# Substitutions in a minibinder against a bacterial PF12958 family protein

A phenylalanine on one of the target's helices stands out in this site, where both helices of a 64-residue minibinder meet it. The target is a bacterial protein of the PF12958 family, or possibly one domain of it.

Target sequence: MKELEKAIDQLKKENDRIEKAQNRAKLLNQKINKLKRNAETKRKVQKGGVFEAFEREITGRQEDTNNDLIYAFLDYVLSDNRNREKLKELTEIHLKEKEISLEENSNLGEENANDDFEELTEEE

Starting binder: MSLRERRLRALKELKENFDESADRFIEKMEKSGLVSEREIEDLRAAKAAYLSFIQFMIEELENS

Structure prediction before any mutation:
């Protein structure tokens, strides 16, 4: 199960990168909104109260939604049998590599990667 | 086939299947009307990030 755990850990690191990308997109959106104010958004100034209410809702949802929605997304995608079978296959490959490495290290008299490998039957 | 070749094939298939499953989820959320456009953008960014991670693993194997 270690290859799956490593893949999940890497996905968690990618979640952090997504959050940072979202912050950059927020800054770009602010620049775009400024340009709209200068060119076309003067027509929208008369709707300024609606724009402020909309912005407030987006900010609140950003605080509430990211983790739960991303979790639901991952749960849905990883529940697909095709994806589960490929992850299982990748885990089996990882365990075979560890078995070969342990065999080579026994011949050389050394144990190596410490971690974390798990019992083979936990992979389901 | 070698373990490297098997891993590479499995990653490429995972990428394709992940892409399809991710699109299905996002389409469901769009159709539901319960998810804002910003939230849909967040889902698309998440999809892209996970596909990028799988592609990175593929490229690492191909370059080794």
């Amino acid at each position: 199960m270690k290859e799956l755990e490593k893949a999940i850990d890497q996905l968690k690191k990618e979640n952090d990168r997504i959050e940072k990308a979202q912050n950059r997109a927020k800054l770009l959106n602010q620049k775009i909104n400024k340009l709209k104010r200068n060119a076309e958004t003067k027509r929208k100034v008369q709707k300024g109260g609606v724009f402020e209410a909309f912005e407030r809702e987006i900010t609140g949802r950003q605080e509430d939604t990211n983790n739960d929605l991303i979790y639901a997304f991952l749960d849905y995608v990883l529940s697909d049998n095709r994806n589960r079978e490929k992850l299982k296959e990748l885990t089996e490959i990882h365990l075979k590599e560890k078995e070969i490495s342990l065999e080579e290290n026994s011949n050389l008299g050394e144990e190596n990667a410490n971690d974390d490998f798990e019992e083979l039957t936990e992979e389901e | 086939m070698s373990l490297r070749e098997r891993r590479l094939r499995a990653l490429k298939e995972l990428k394709e299947n992940f892409d399809e499953s991710a699109d299905r989820f996002i389409e469901k959320m769009e159709k539901s009307g319960l998810v804002s456009e910003r939230e849909i953008e967040d889902l698309r960014a998440a999809k892209a990030a996970y596909l990028s991670f799988i592609q990175f693993m593929i490229e690492e194997l191909e370059n080794s």

That phenylalanine is the target's F73, part of a hydrophobic surface bordered by charged residues. All structures and substitution effects here are computed predictions, not measurements. Each step alters the incumbent, the best design so far, and substitutions always refer to the binder.

## Step 1: R6K

Problem: What does R6K do in the first helix?

Solution: Predicted affinity is essentially unchanged, and the starting design remains the incumbent. R6 lies near the target's like-charged K96, whereas lysine, in a shifted pose, only grazes the target's I93.

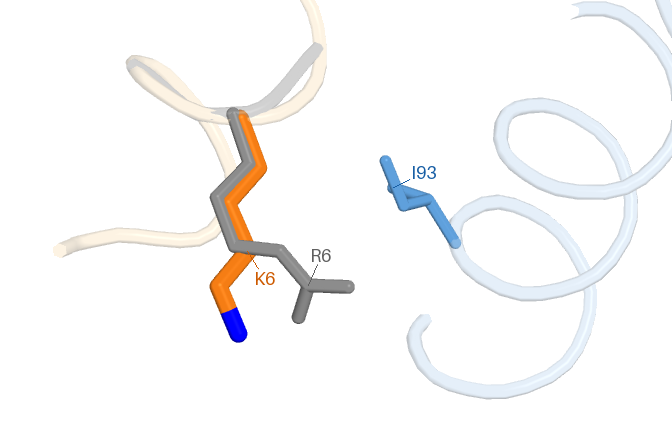
R6K beside the target's I93, with the old side chain gray, the new one orange and target residues blue. Here and below, any dashes link polar atoms that lie close in one sampled model; only those that persist from model to model count as bonds in the text.

## Step 2: R7W, F18I, R38G

Problem: How do R7W, F18I and R38G fare together?

Solution: Predicted affinity decreases, so they are dropped. In the incumbent, R7 forms a salt bridge with the target's E97, F18 rests on the target's F73 and V77, and R38 has no stable partner. The variant cannot be placed reliably, but the lost charge at 7 or ring at 18 may be responsible.

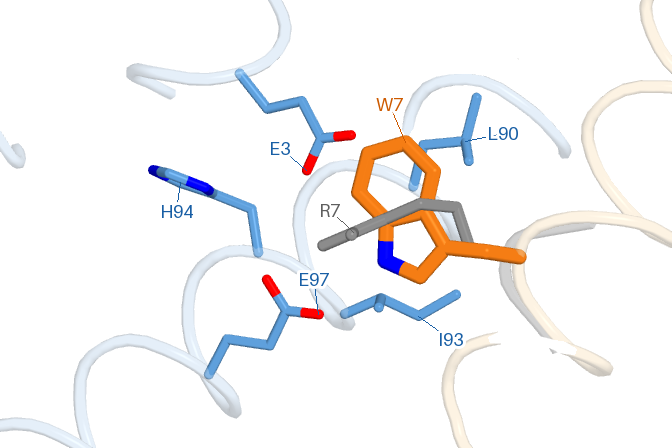
R7W, overlaid on the earlier pose, near the target's L90, I93 and E97.

## Step 3: Y50S

Problem: What follows from Y50S in the second helix?

Solution: The variant is a better predicted binder and becomes the incumbent. Tyrosine packs against the target's F73 and L74, which serine hardly reaches, and R6 no longer sits by the target's K96. Despite its contacts, the large ring may hinder the helix from settling.

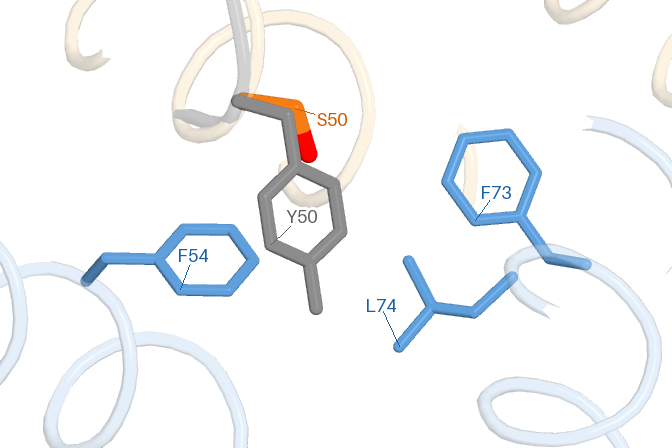
Y50S near the target's F54, F73 and L74.

## Step 4: A10Y, F18V, K28W

Problem: What happens with A10Y, F18V and K28W, all in the first helix?

Solution: Predicted affinity decreases sharply, and the incumbent stays. Its A10 touches the target's L90, F18 the target's V77 and L78, and K28 the target's Y76. No dependable pose emerges; the added rings might crowd the interface, or valine might leave a gap.

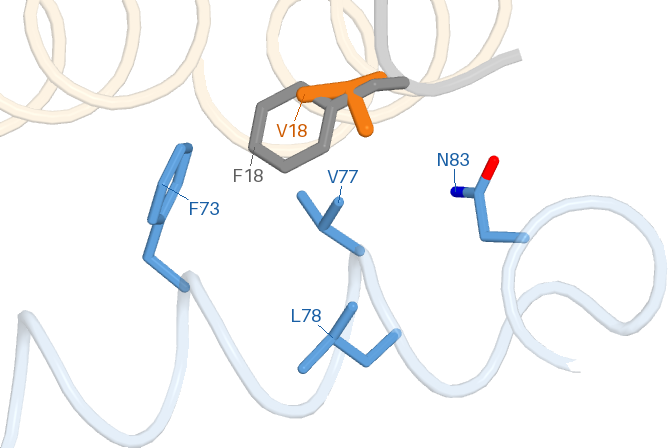
F18V with the target's F73, V77, L78 and N83.

## Step 5: E60A

Problem: What is the effect of E60A, near the binder's C-terminus?

Solution: Predicted affinity holds about level, and E60 is kept. Neither side chain contacts the target consistently, which probably explains the indifference.

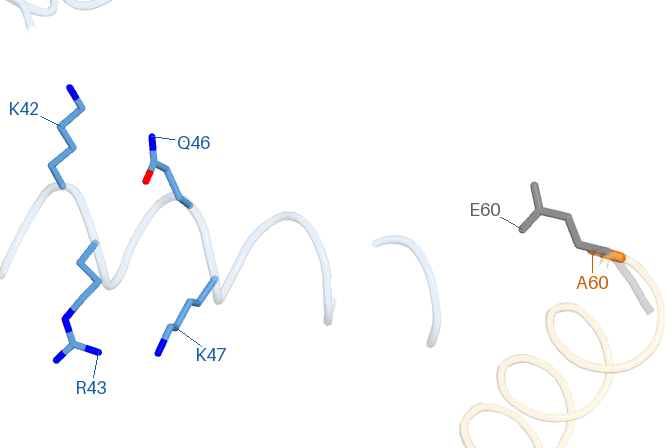
E60A with the target's K42, R43, Q46 and K47.

## Step 6: F25L

Problem: How does the first helix respond to F25L?

Solution: This is a much poorer predicted binder and is discarded. F25 spans the target's L69, A72, F73 and Y76, while the leucine variant has no trustworthy pose. Hydrophobicity alone seems insufficient: this patch apparently needs the broad, flat ring.

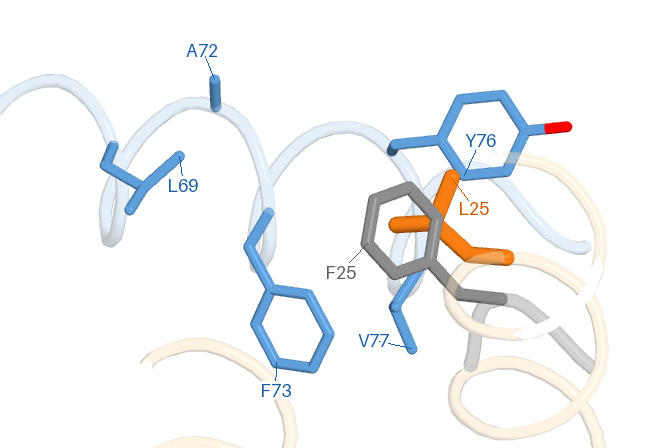
F25L with the target's L69, A72, F73 and Y76.

## Step 7: S36T

Problem: What does S36T do in the loop between the helices?

Solution: Predicted affinity hardly moves, so serine stays. Neither small hydroxyl residue has a lasting target contact, although R6 again approaches the target's K96.

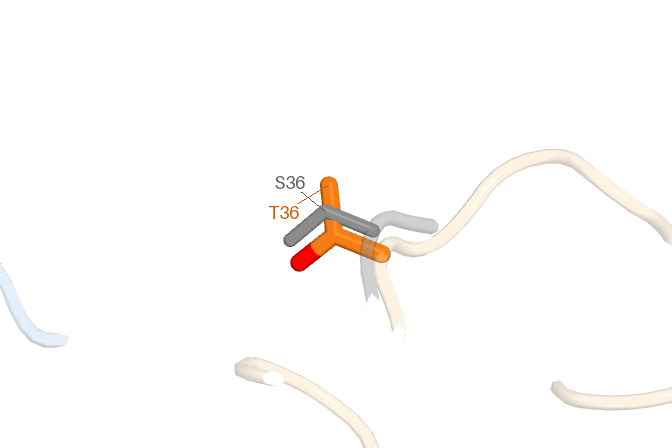
S36T, with no target residue close enough to be drawn.

## Step 8: A10V, F56R, M57Q

Problem: What comes of combining A10V, F56R and M57Q?

Solution: Predicted affinity increases, and all three enter the incumbent. Valine extends alanine's contact with the target's L90 to K86 and E89. R56 trades packing on the target's V50 for a salt bridge with the target's E57, albeit near its positive R61. Position 57 has no steady partner before or after. The binder's F18 and S50 also gain the target's F54, and the binder's F53 meets the target's A53. No single substitution can be credited.

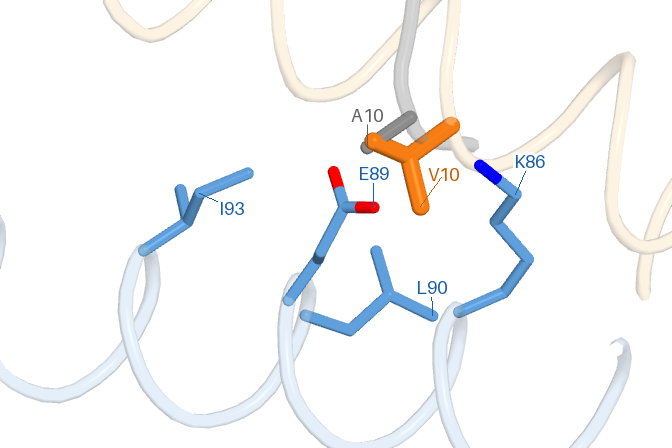
A10V with the target's K86, E89, L90 and I93.

## Step 9: R6E, E13W, A49D

Problem: How does the design fare with R6E, E13W and A49D?

Solution: A large decrease in predicted affinity rules them out. R6 now pairs with the target's E89 and E92, E13 pairs with the target's K86, and A49 touches the target's I58. The variant's pose is uncertain, but it plausibly suffers from losing those salt bridges and putting charge against a hydrophobic residue.

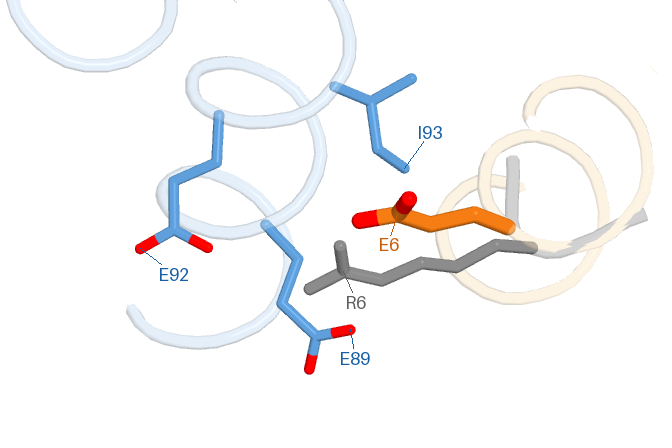
R6E, overlaid on the earlier pose, near the target's E89, E92 and I93.

## Step 10: R6V, N17W, F25M

Problem: What do R6V, N17W and F25M do together?

Solution: They give a far poorer predicted binder, with no reliable pose, and are dropped. Valine cannot form R6's salt bridges, and tryptophan adds bulk where N17 meets the target's R82. Methionine, like leucine earlier, removes F25's ring from the target's F73 and Y76, which might alone suffice.

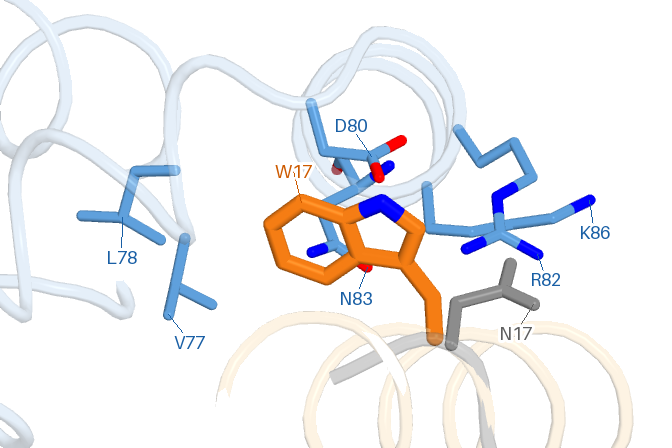
N17W, overlaid on the earlier pose, near the target's D80, R82 and N83.

## Step 11: R7K

Problem: What is the result of R7K alone?

Solution: Predicted affinity is much the same, and the incumbent stands. Lysine preserves both the packing against the target's I93 and the salt bridge to its E97, so either long, positive side chain appears to serve.

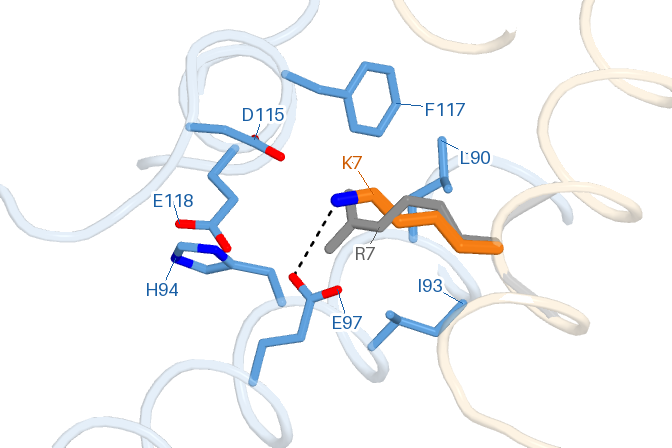
R7K with the target's I93, E97 and F117.

## Step 12: R7L, E13R, F18H, A46P

Problem: Where do R7L, E13R, F18H and A46P lead?

Solution: Predicted affinity decreases steeply, and none is kept. Without a credible pose, the causes are conjecture. Leucine cannot pair with the target's E97, R13 could repel the target's K86, and histidine brings polarity to F18's hydrophobic pocket. Proline may distort the second helix where A46 meets the target's I58 and F73.

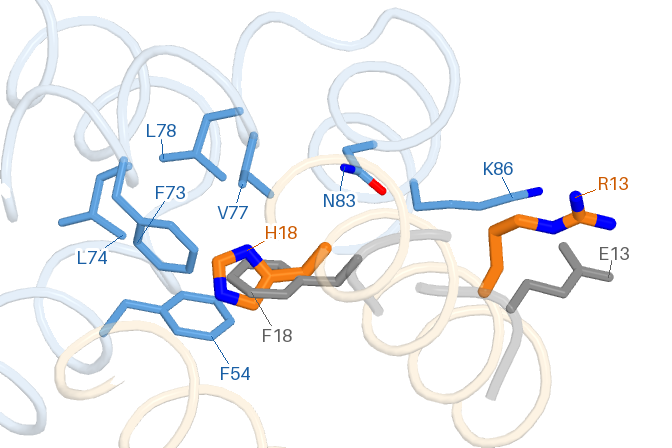
F18H and E13R, overlaid on the earlier pose, near the target's F54, V77, L78 and K86.

## Step 13: R7W, L43I, K47M, A49Q

Problem: What happens under R7W, L43I, K47M and A49Q?

Solution: The result is a much poorer predicted binder, so the incumbent remains. Position 7 again loses its charge. The other substitutions reshape the second helix's face, where L43 and K47 meet the target's F73 and A49 its I58. The pose is too uncertain to separate these effects.

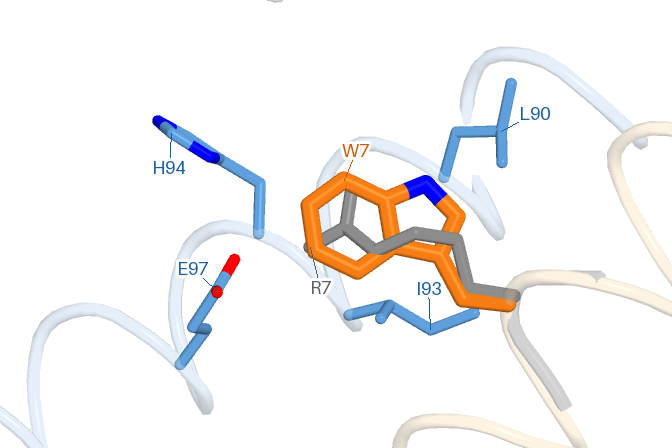
R7W with the target's L90, I93, H94 and E97.

## Step 14: L3Q, N17E, F18Y, E39L

Problem: How do L3Q, N17E, F18Y and E39L perform?

Solution: Predicted affinity decreases greatly, and the set is rejected. In the incumbent, L3 lies against the target's K96 and E97, N17 against its R82, and E39 against its L69. The new pose is unresolved, though tyrosine's hydroxyl may fit badly among the target's F54, F73, V77 and L78.

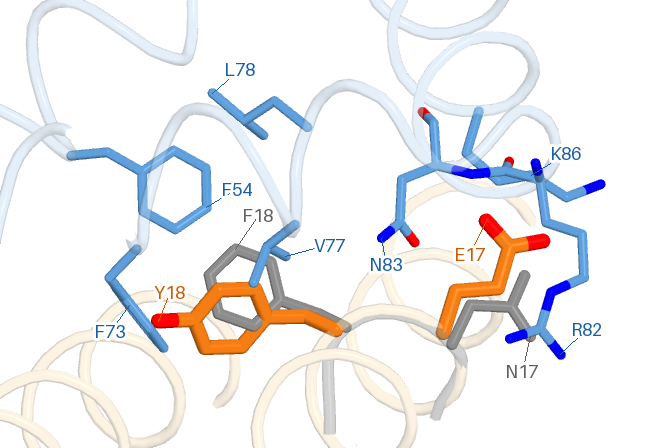
F18Y and N17E, overlaid on the earlier pose, near the target's F54, V77, L78 and R82.

## Step 15: R7K, V10A, R56F

Problem: What if R7K accompanies the reversions V10A and R56F?

Solution: Predicted affinity stays roughly constant, as does the incumbent. K7 keeps its salt bridge, A10 retains only the target's L90, and F56 loses the pairing with the target's E57. The extra contacts of V10 and R56 therefore seem dispensable, and may not explain the gain in step 8.

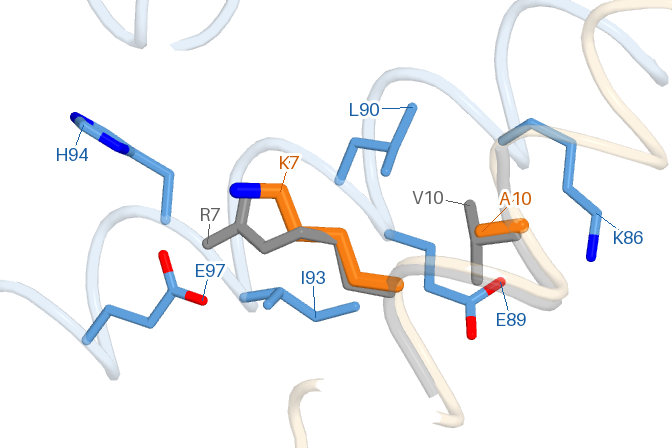
R7K and V10A with the target's K86, L90, I93 and E97.

## Step 16: V10A, F18Y, S50K

Problem: What is the outcome of V10A, F18Y and S50K?

Solution: The variant is a far poorer predicted binder and is set aside. The pose shifts, and A10 again touches only the target's L90. Y18 keeps the target's V77 and a backbone hydrogen bond to its N83, but loses its F54, F73 and L78. Both K50 and the binder's I54 part from the target's F54. Since V10A was tolerated in step 15, the new hydroxyl and long, charged lysine are likelier causes.

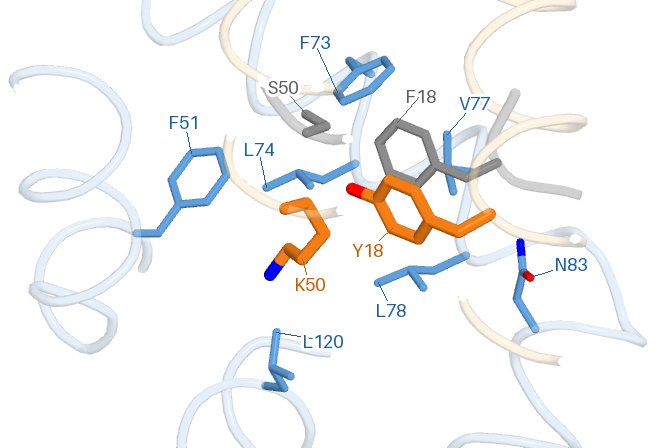
F18Y and S50K with the target's F73, L74, V77 and L78.

## Step 17: L3E, R7L, L11N

Problem: What do L3E, R7L and L11N do near the N-terminus?

Solution: Predicted affinity decreases markedly, leaving the incumbent in place. E3 replaces leucine's packing with a negative charge near the target's E97, while L7 keeps the target's I93 but loses the salt bridge. N11 only brushes the target's L90, against which leucine packs. Repulsion and lost packing probably add up.

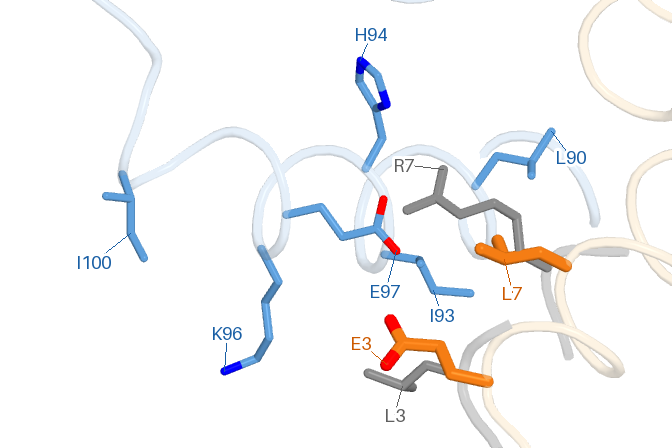
R7L and L3E with the target's I93, K96 and E97.

## Step 18: R7K, L14F, K28M, S52G

Problem: What follows from R7K, L14F, K28M and S52G?

Solution: This is a better predicted binder, and all four join the incumbent. F14 keeps leucine's contacts with the target's N83, K86 and L87 and also reaches its F54. K7 holds its salt bridge and adds the target's F117. M28, like lysine, rests on the target's Y76, and position 52 remains unengaged. The new aromatic contact is a plausible contributor, but L14F is never tested alone.

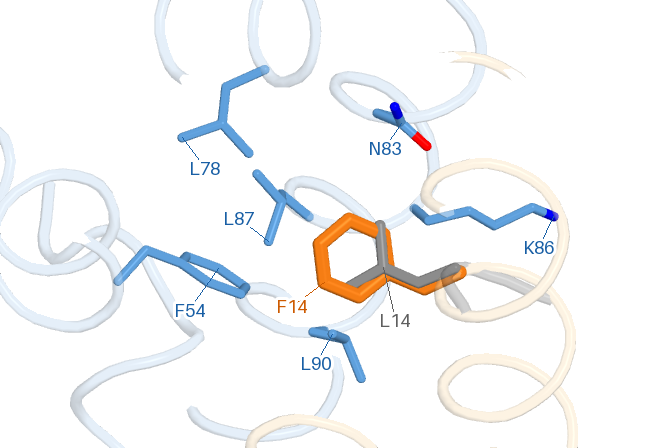
L14F with the target's F54, N83, K86 and L87.

## Step 19: V10A, S50Y, Q57M

Problem: What happens with the reversions V10A, S50Y and Q57M?

Solution: Predicted affinity decreases, and the incumbent is retained. A10 loses the target's K86, and M57 lacks the contact Q57 now makes with the target's L120. Y50 reaches the target's F54, I58, F73 and L74, but the binder's F14 and F18 both lose F54. Consistent with step 3, tyrosine may take room better used by other side chains.

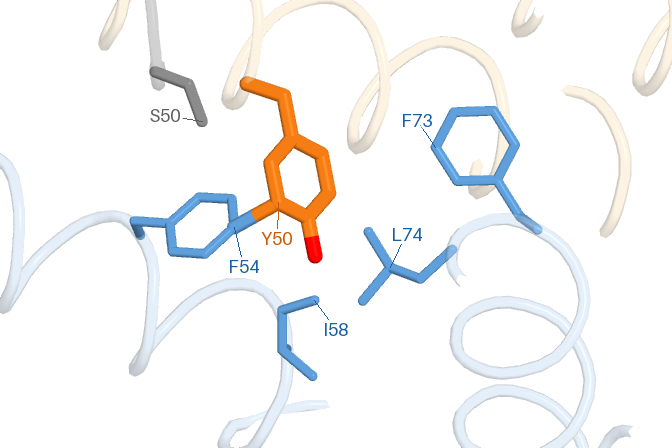
S50Y with the target's F54, I58, F73 and L74.

## The final design

The best design comes from step 18 and carries R7K, A10V, L14F, K28M, Y50S, S52G, F56R and M57Q. It is a far better predicted binder than the start, with a confidently modelled interface.

Final binder: MSLRERKLRVLKEFKENFDESADRFIEMMEKSGLVSEREIEDLRAAKAASLGFIQRQIEELENS

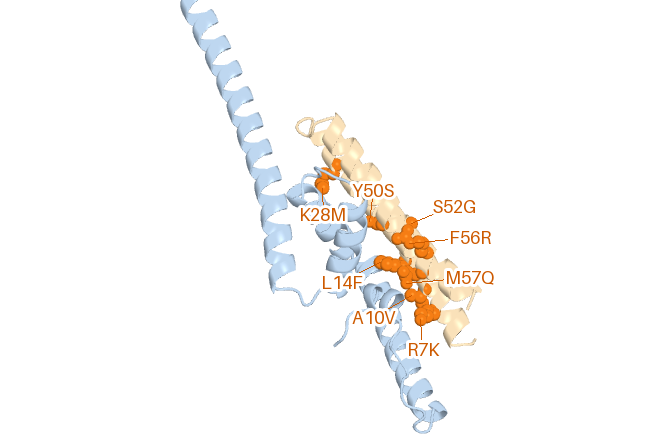
The final complex, with the target pale blue, the binder pale orange and side chains that differ from the start as orange spheres.

## What this target wants from a binder

The predictions favor a core of phenylalanines: the binder's F25 against the target's A72, F73 and Y76, and the binder's F14, F18 and F53 around the target's F54. F25 has the most direct support, while every replacement of F18 loses ground, always alongside other substitutions. A small residue is favored at binder position 50, and the binder's A46 and A49 fit against the target's I58.

Around this core, the favored binder has leucines at 3, 11 and 43 and complementary charges: R6 for the target's E92, lysine or arginine at 7 for its E97, E13 for its K86, E20 for its R82 and R24 for its D80. The last two pairings are untested. Binder positions 36 and 60 tolerate the substitutions tried.

The predictions argue against losing the ring at binder position 25 or placing tyrosine at 50. Less conclusively, they disfavor polar groups at 11 or 18, lysine at 50, an uncharged residue at 7 and negative charge near the target's E97.